The starting design is a nanobody against a dinitrogenase iron-molybdenum cofactor biosynthesis domain-containing protein from Synergistota.

Target: MKKAAVALDGGVVSEHFGRTREFLFVTIEDGKETKRELLAPPGGEHVPGLFPNWVKSMGADTVVAGGMGAQAKNLFRSFGIEICTVPPMDAESAVKALLSGSLESVDKECDHGHGRTCGK

Starting nanobody: QVQLVESGGGSVQAGGSLRLSCAASGYLDNVFYMGWFRQAPGKEREGVAALFLGADNTYYADSVKGRFTVSLDNAKNTVYLQMNSLKPEDTALYYCAANSLRRGSSGTYISDYYWGQGTQVTVSA

Predicted starting complex, target first:
Amino acid sequence: MKKAAVALDGGVVSEHFGRTREFLFVTIEDGKETKRELLAPPGGEHVPGLFPNWVKSMGADTVVAGGMGAQAKNLFRSFGIEICTVPPMDAESAVKALLSGSLESVDKECDHGHGRTCGK
Amino acid sequence: QVQLVESGGGSVQAGGSLRLSCAASGYLDNVFYMGWFRQAPGKEREGVAALFLGADNTYYADSVKGRFTVSLDNAKNTVYLQMNSLKPEDTALYYCAANSLRRGSSGTYISDYYWGQGTQVTVSA
């Protein structure tokens, strides 16, 4: 069982992780979605590390966003949570690509110029 | 619905140690975060150290890493901040804070913040 957290603004993957208004949590078993839950995150960005810790507490193995700051990236890495940085795309397209194993992270700085398939 | 009471502040020479306590009471089932903030005169309040209870994780500001340790005594519902190798720049009013996080009926989280009254820490050169 795997779980992905997809950061969303208005049904589109959020460009700004720290300002994300909704997260779609998708539970995946044998390449199939078995559960999904759309949740508003806790408020108050003034608490350092709140969003990454909340995502961890929800049991996510992968976080999908258009971008996030270095602090959030460092926390996710320390948690062993895979970071999937994607261009603007709608939520369903992101979920479909995750389920089919075709969602690729565009964060080439982390992968030294190679795309990386998310959610394996 | 959550009350926080700090204690343990005081004056100490640089290089010394203090331990702050934050006793929590009330309805604690939904507390996701308990931690310490500080505010020095003329500065904005900043996060110092935190326990994320729902994530089984801790956080420290870079300025205090290796010197401060946050911990929880579940039996007493008390969060401690052990402050070692204190420096004059650690002088501030220290606040305990908690964040309760509960699921609303519409699939949202309702977030409530609670603050203690603060305890003064003064570190002389």

Numbering runs sequentially along each chain. All structures and binding outcomes here are computed predictions, not experimental measurements.

The binder sits across a target loop, P42 to G49, and the helix that follows. Binder Y33, F37 and F52 gather around target V47, while binder F32 lies against target L50, N53, W54 and S57. From CDR3, Y109 rests on target L39 and W54, and R103 forms a salt bridge with target E37.

## Round 1: R103I

R103I brings a large predicted loss. Isoleucine cannot replace the arginine's salt bridge to target E37, and the variant has no reliable placement. That charge pair probably helps anchor CDR3.

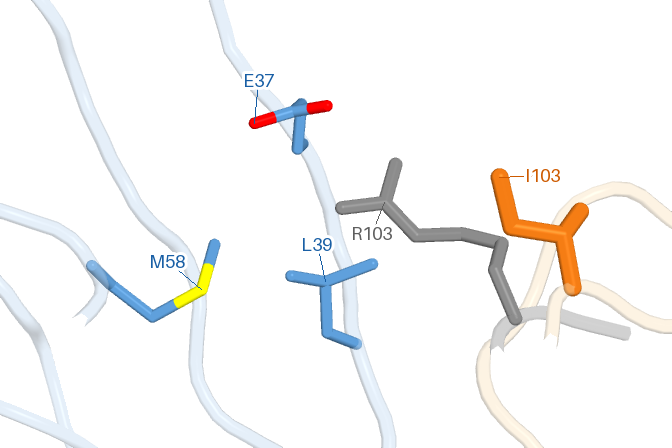
R103I near target E37, L39 and M58, with the old side chain gray, the new one orange and target residues blue. Each close-up shows one of several predicted models, with close polar atoms joined by dashes; the text counts only contacts that most of the models share.

## Round 2: F52Y, Y59R, R103L, Y109R

With F52Y, Y59R, R103L and Y109R, predicted binding is weaker. The salt bridge partner goes again, and three aromatics that lay against target V47, P48 and W54, among others, become more polar. The binding geometry is uncertain, and no single substitution can be blamed.

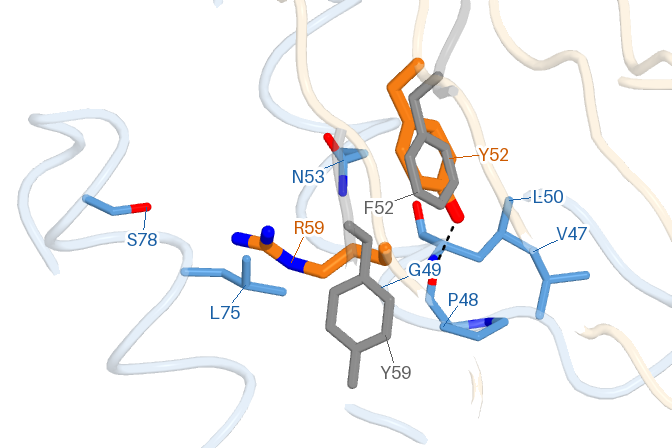
F52Y and Y59R beside target V47 to L50, N53 and L75.

## Round 3: Y113D

Y113D is predicted to strengthen binding and enters the running best. The tyrosine lay against target G43, G44 and V47, hydrogen-bonding to the G43 backbone; aspartate only grazes G44. Meanwhile, binder G107 gains a backbone hydrogen bond with target A40. Perhaps the smaller residue lets CDR3 settle differently.

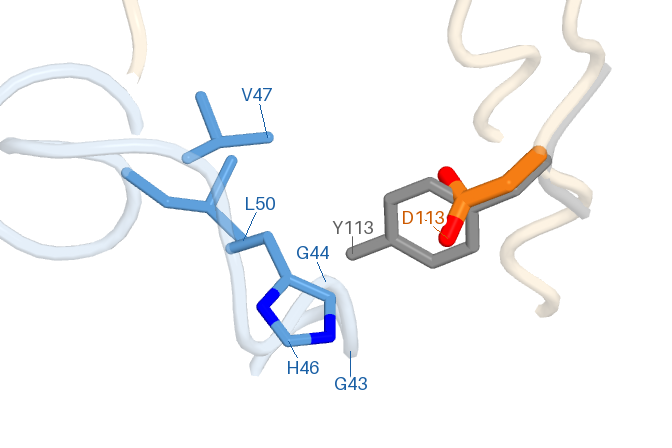
Y113D beside target G43, G44, H46 and V47.

## Round 4: D56G

Predicted affinity decreases sharply with D56G, and no dependable pose emerges. The aspartate only brushed target K56, so contacts explain little. Glycine may loosen CDR2 or forfeit a longer-range attraction to that lysine.

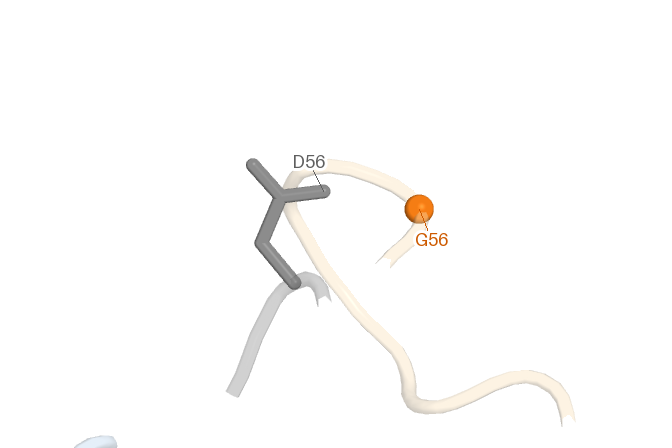
D56G laid onto the earlier pose, with no target residue close enough to draw.

## Round 5: Y33K, R103L

Together, Y33K and R103L are predicted to be severely damaging. Lysine replaces a ring resting on hydrophobic target V47 and L50, while leucine cannot pair with target E37. Either could explain why the binder finds no clear position.

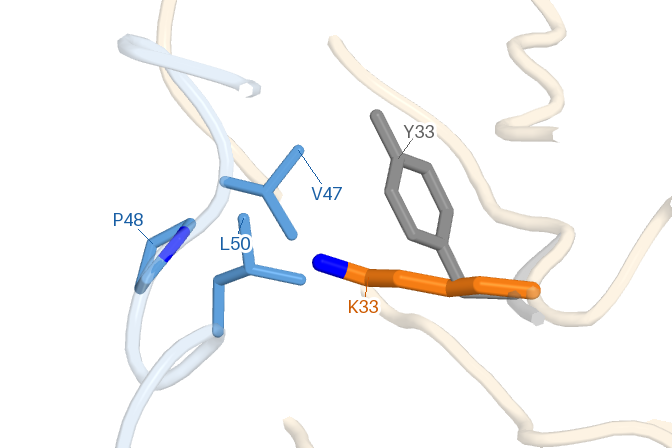
Y33K laid onto the earlier pose, near target V47, P48 and L50.

## Round 6: G54Y, R103K

G54Y with R103K gives much weaker predicted binding and an unresolved pose. Lysine keeps the positive charge but may not reproduce arginine's reach toward target E37. Alternatively, tyrosine may fit poorly where glycine skimmed target S57.

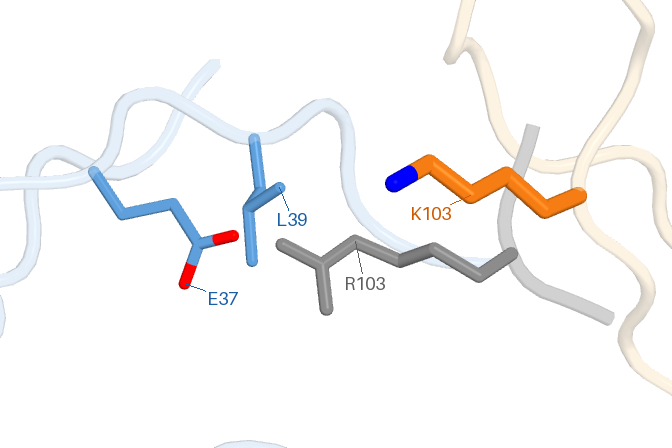
R103K laid onto the earlier pose, near target E37 and L39.

## Round 7: G54K, D56G

Pairing G54K with D56G causes a large predicted loss, with no trustworthy placement. The original residues only lightly touched target S57 and K56, respectively. Since D56G was very costly alone, this says little about the lysine.

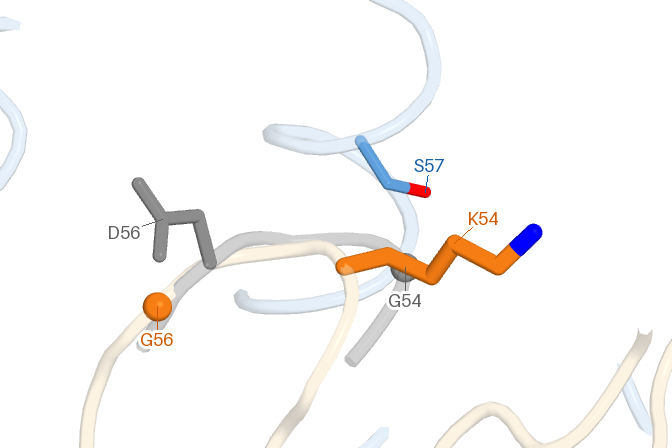
G54K and D56G near target S57.

## Round 8: G54N, A55F, N57G, Y109R

G54N, A55F, N57G and Y109R are predicted to weaken binding greatly. Phenylalanine adds bulk where alanine sat against target N53 and K56, and glycine removes the side chain that hydrogen-bonded to N53. Arginine puts charge where tyrosine covered target L39 and W54. With the pose undetermined, these remain candidate causes.

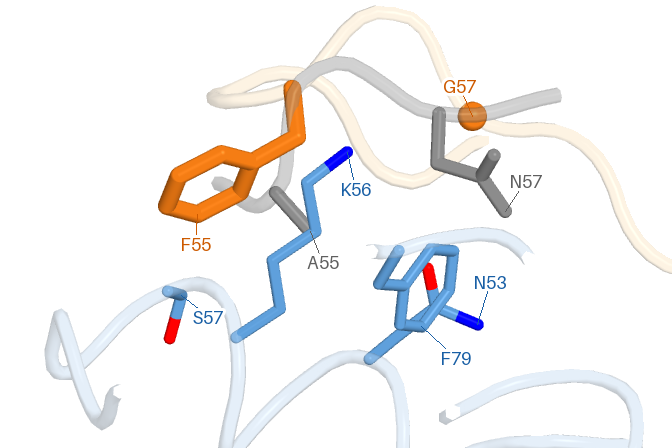
A55F and N57G near target N53, K56, S57 and F79.

## Round 9: G54K, N57D, N99K, R102Y

Predicted affinity increases with G54K, N57D, N99K and R102Y, and all four join the running best. Binder N99 scarcely reached target G43, whereas K99 hydrogen-bonds to the backbone of target G43 and E45 and lies against L50. Lysine suits such a loop, offering a long nonpolar stem and a tip that donates to carbonyls.

Binder D57 preserves the hydrogen bond to target N53 and the contact with F79. Binder K54 and Y102 make no lasting contact, and the G107 bond to target A40 disappears. K99 is a plausible contributor, but its effect is not isolated.

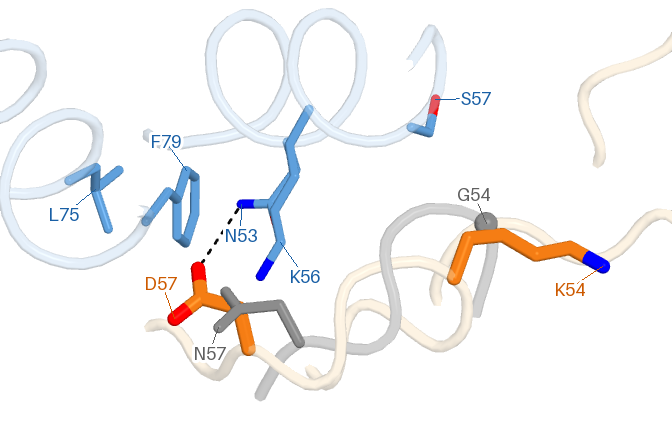
N57D and G54K near target N53, K56, S57 and F79.

## Round 10: Y33L, A50V, F52M, L101E

Y33L, A50V, F52M and L101E produce a steep predicted loss and no settled pose. Two rings leave the patch around target V47 and L50, valine adds bulk beside V47, and glutamate replaces a leucine touching target P42 and W54. Hydrophobicity without the original shapes may be insufficient, or the new charge may be responsible.

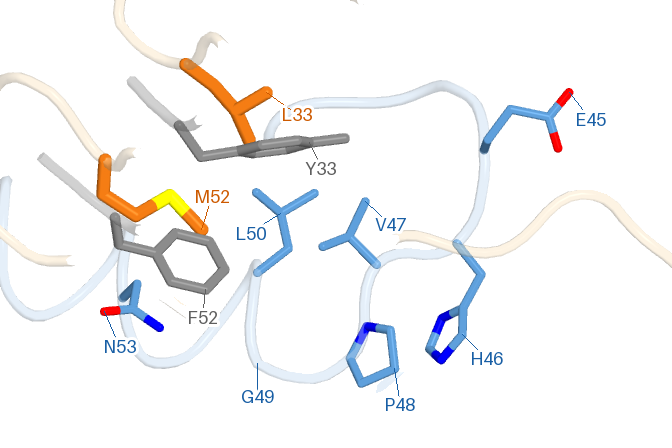
F52M and Y33L near target V47 to L50 and N53.

## Round 11: M34L, Y59R

The combination of M34L and Y59R is predicted to be advantageous and becomes the running best. Binder position 34 has no persistent target contact either way. At 59, tyrosine touched target V47 and P48; arginine extends over P48, G49 and L75.

Binder F37, A50 and F52 gain contacts with target H46, V47 and P48, respectively, although hydrogen bonds to target G43 and E45 are lost, along with binder L101's contact with target W54. Closer packing around the loop may outweigh those losses. Y59R also appeared in round 2, a reminder that a losing combination does not condemn each member.

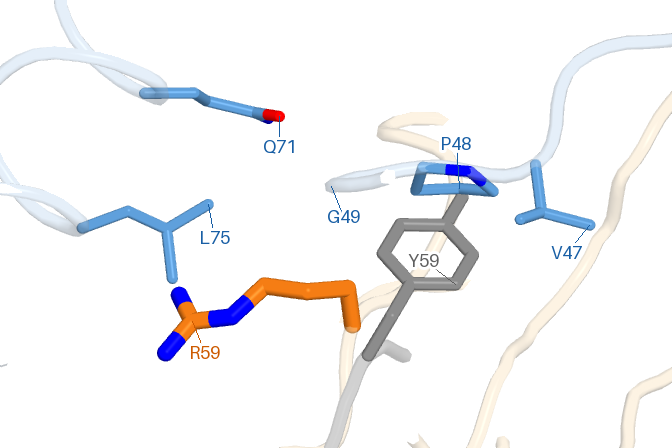
Y59R beside target P48, G49, Q71 and L75.

## Round 12: F32L, T108V, S111K, D113Y

Predicted binding is far weaker with F32L, T108V, S111K and D113Y, and the pose shifts. Of the four target residues that binder F32 touched, leucine keeps only W54. Binder V108 reaches target M58 and Y113 engages target G44 and E45, while K111 makes no stable contact. Binder Y33, F37 and A50 all lose contacts, suggesting that peripheral gains cannot repay a disturbed center.

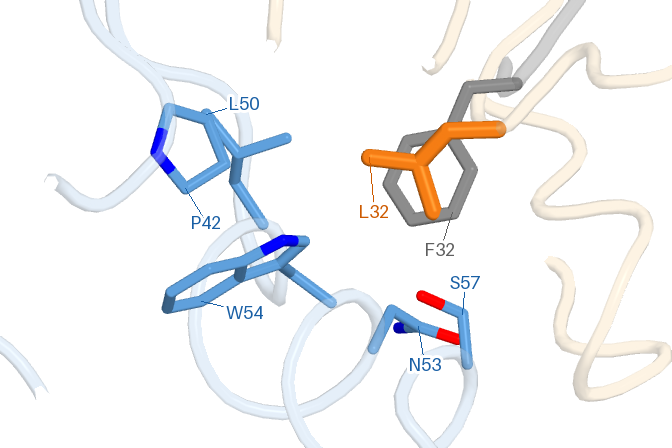
F32L near target L50, N53, W54 and S57.

## Round 13: D113E

D113E is predicted to weaken binding. The longer glutamate lies against target G44 and hydrogen-bonds to the E45 backbone, but binder K99 loses its contact with target L50. As with tyrosine here, more local contact accompanies a poorer prediction, perhaps because larger side chains disturb neighboring interactions.

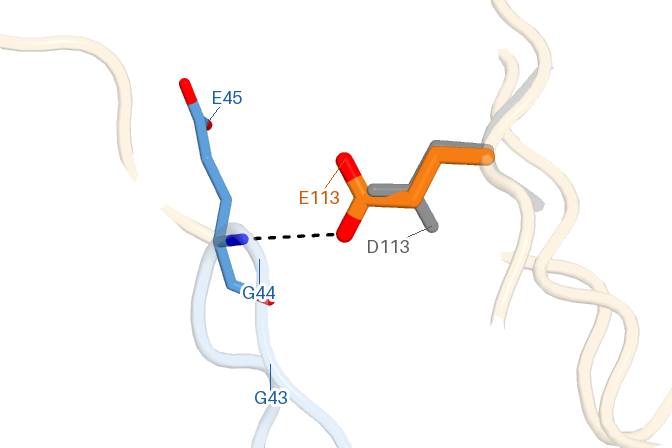
D113E beside target G43, G44 and E45.

## Round 14: Y33F, D57L

With Y33F and D57L, predicted affinity decreases steeply and the placement becomes unreliable. Phenylalanine retains the ring that met target V47 and L50 but lacks the hydroxyl. Leucine cannot make aspartate's hydrogen bond to target N53. That bond is the more evident casualty, though either substitution could matter.

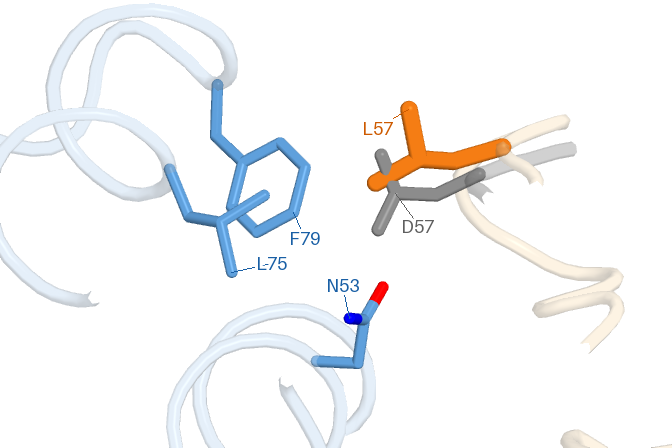
D57L near target N53, L75 and F79.

## Round 15: Y33T, A50N, F52W, R103L

Y33T, A50N, F52W and R103L are predicted to be heavily damaging, leaving no credible pose. Three binder residues around target V47 change at once: one shrinks, one turns polar and one grows. The arginine that paired with target E37 also goes, so the causes cannot be separated.

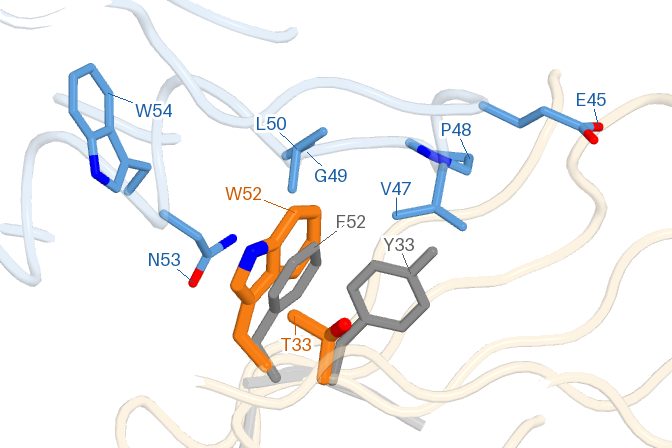
F52W and Y33T laid onto the earlier pose, near target V47 to L50, N53 and W54.

## What this target wants

The best design overall comes from round 11 and carries M34L, G54K, N57D, Y59R, N99K, R102Y and Y113D. Its predicted binding is much stronger than the start's, with moderate confidence in the modelled interface.

Final nanobody: QVQLVESGGGSVQAGGSLRLSCAASGYLDNVFYLGWFRQAPGKEREGVAALFLKADDTRYADSVKGRFTVSLDNAKNTVYLQMNSLKPEDTALYYCAAKSLYRGSSGTYISDDYWGQGTQVTVSA

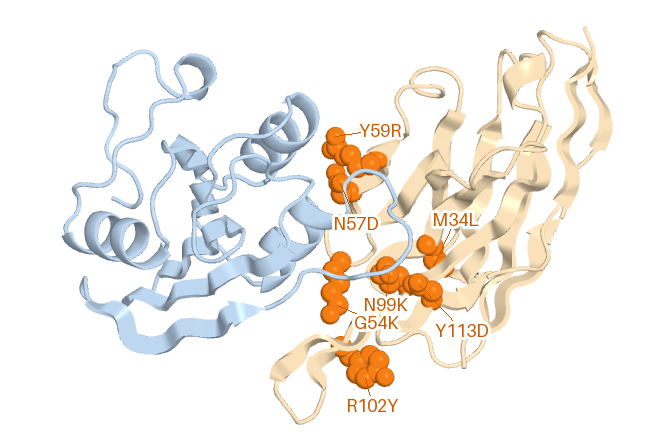
The final complex, with the target pale blue, the binder pale orange and side chains differing from the start as orange spheres.

The predictions favor an aromatic center: binder F32, Y33, F37 and F52 covering target V47, L50 and their neighbors, with a small A50 alongside and Y109 on target L39, W54 and M58. Around it, they favor a hydrogen-bonding residue at binder 57 for target N53, lysine at 99 for the loop backbone, and arginine at 59 along target P48 and L75. These preferences rest on contacts and combined substitutions.

Single substitutions give firmer guidance: keep binder R103 opposite target E37, retain binder D56, and prefer the short aspartate at 113. The predictions discourage removing the salt bridge, putting glycine at binder 56, or adding edge contacts at the expense of the central packing.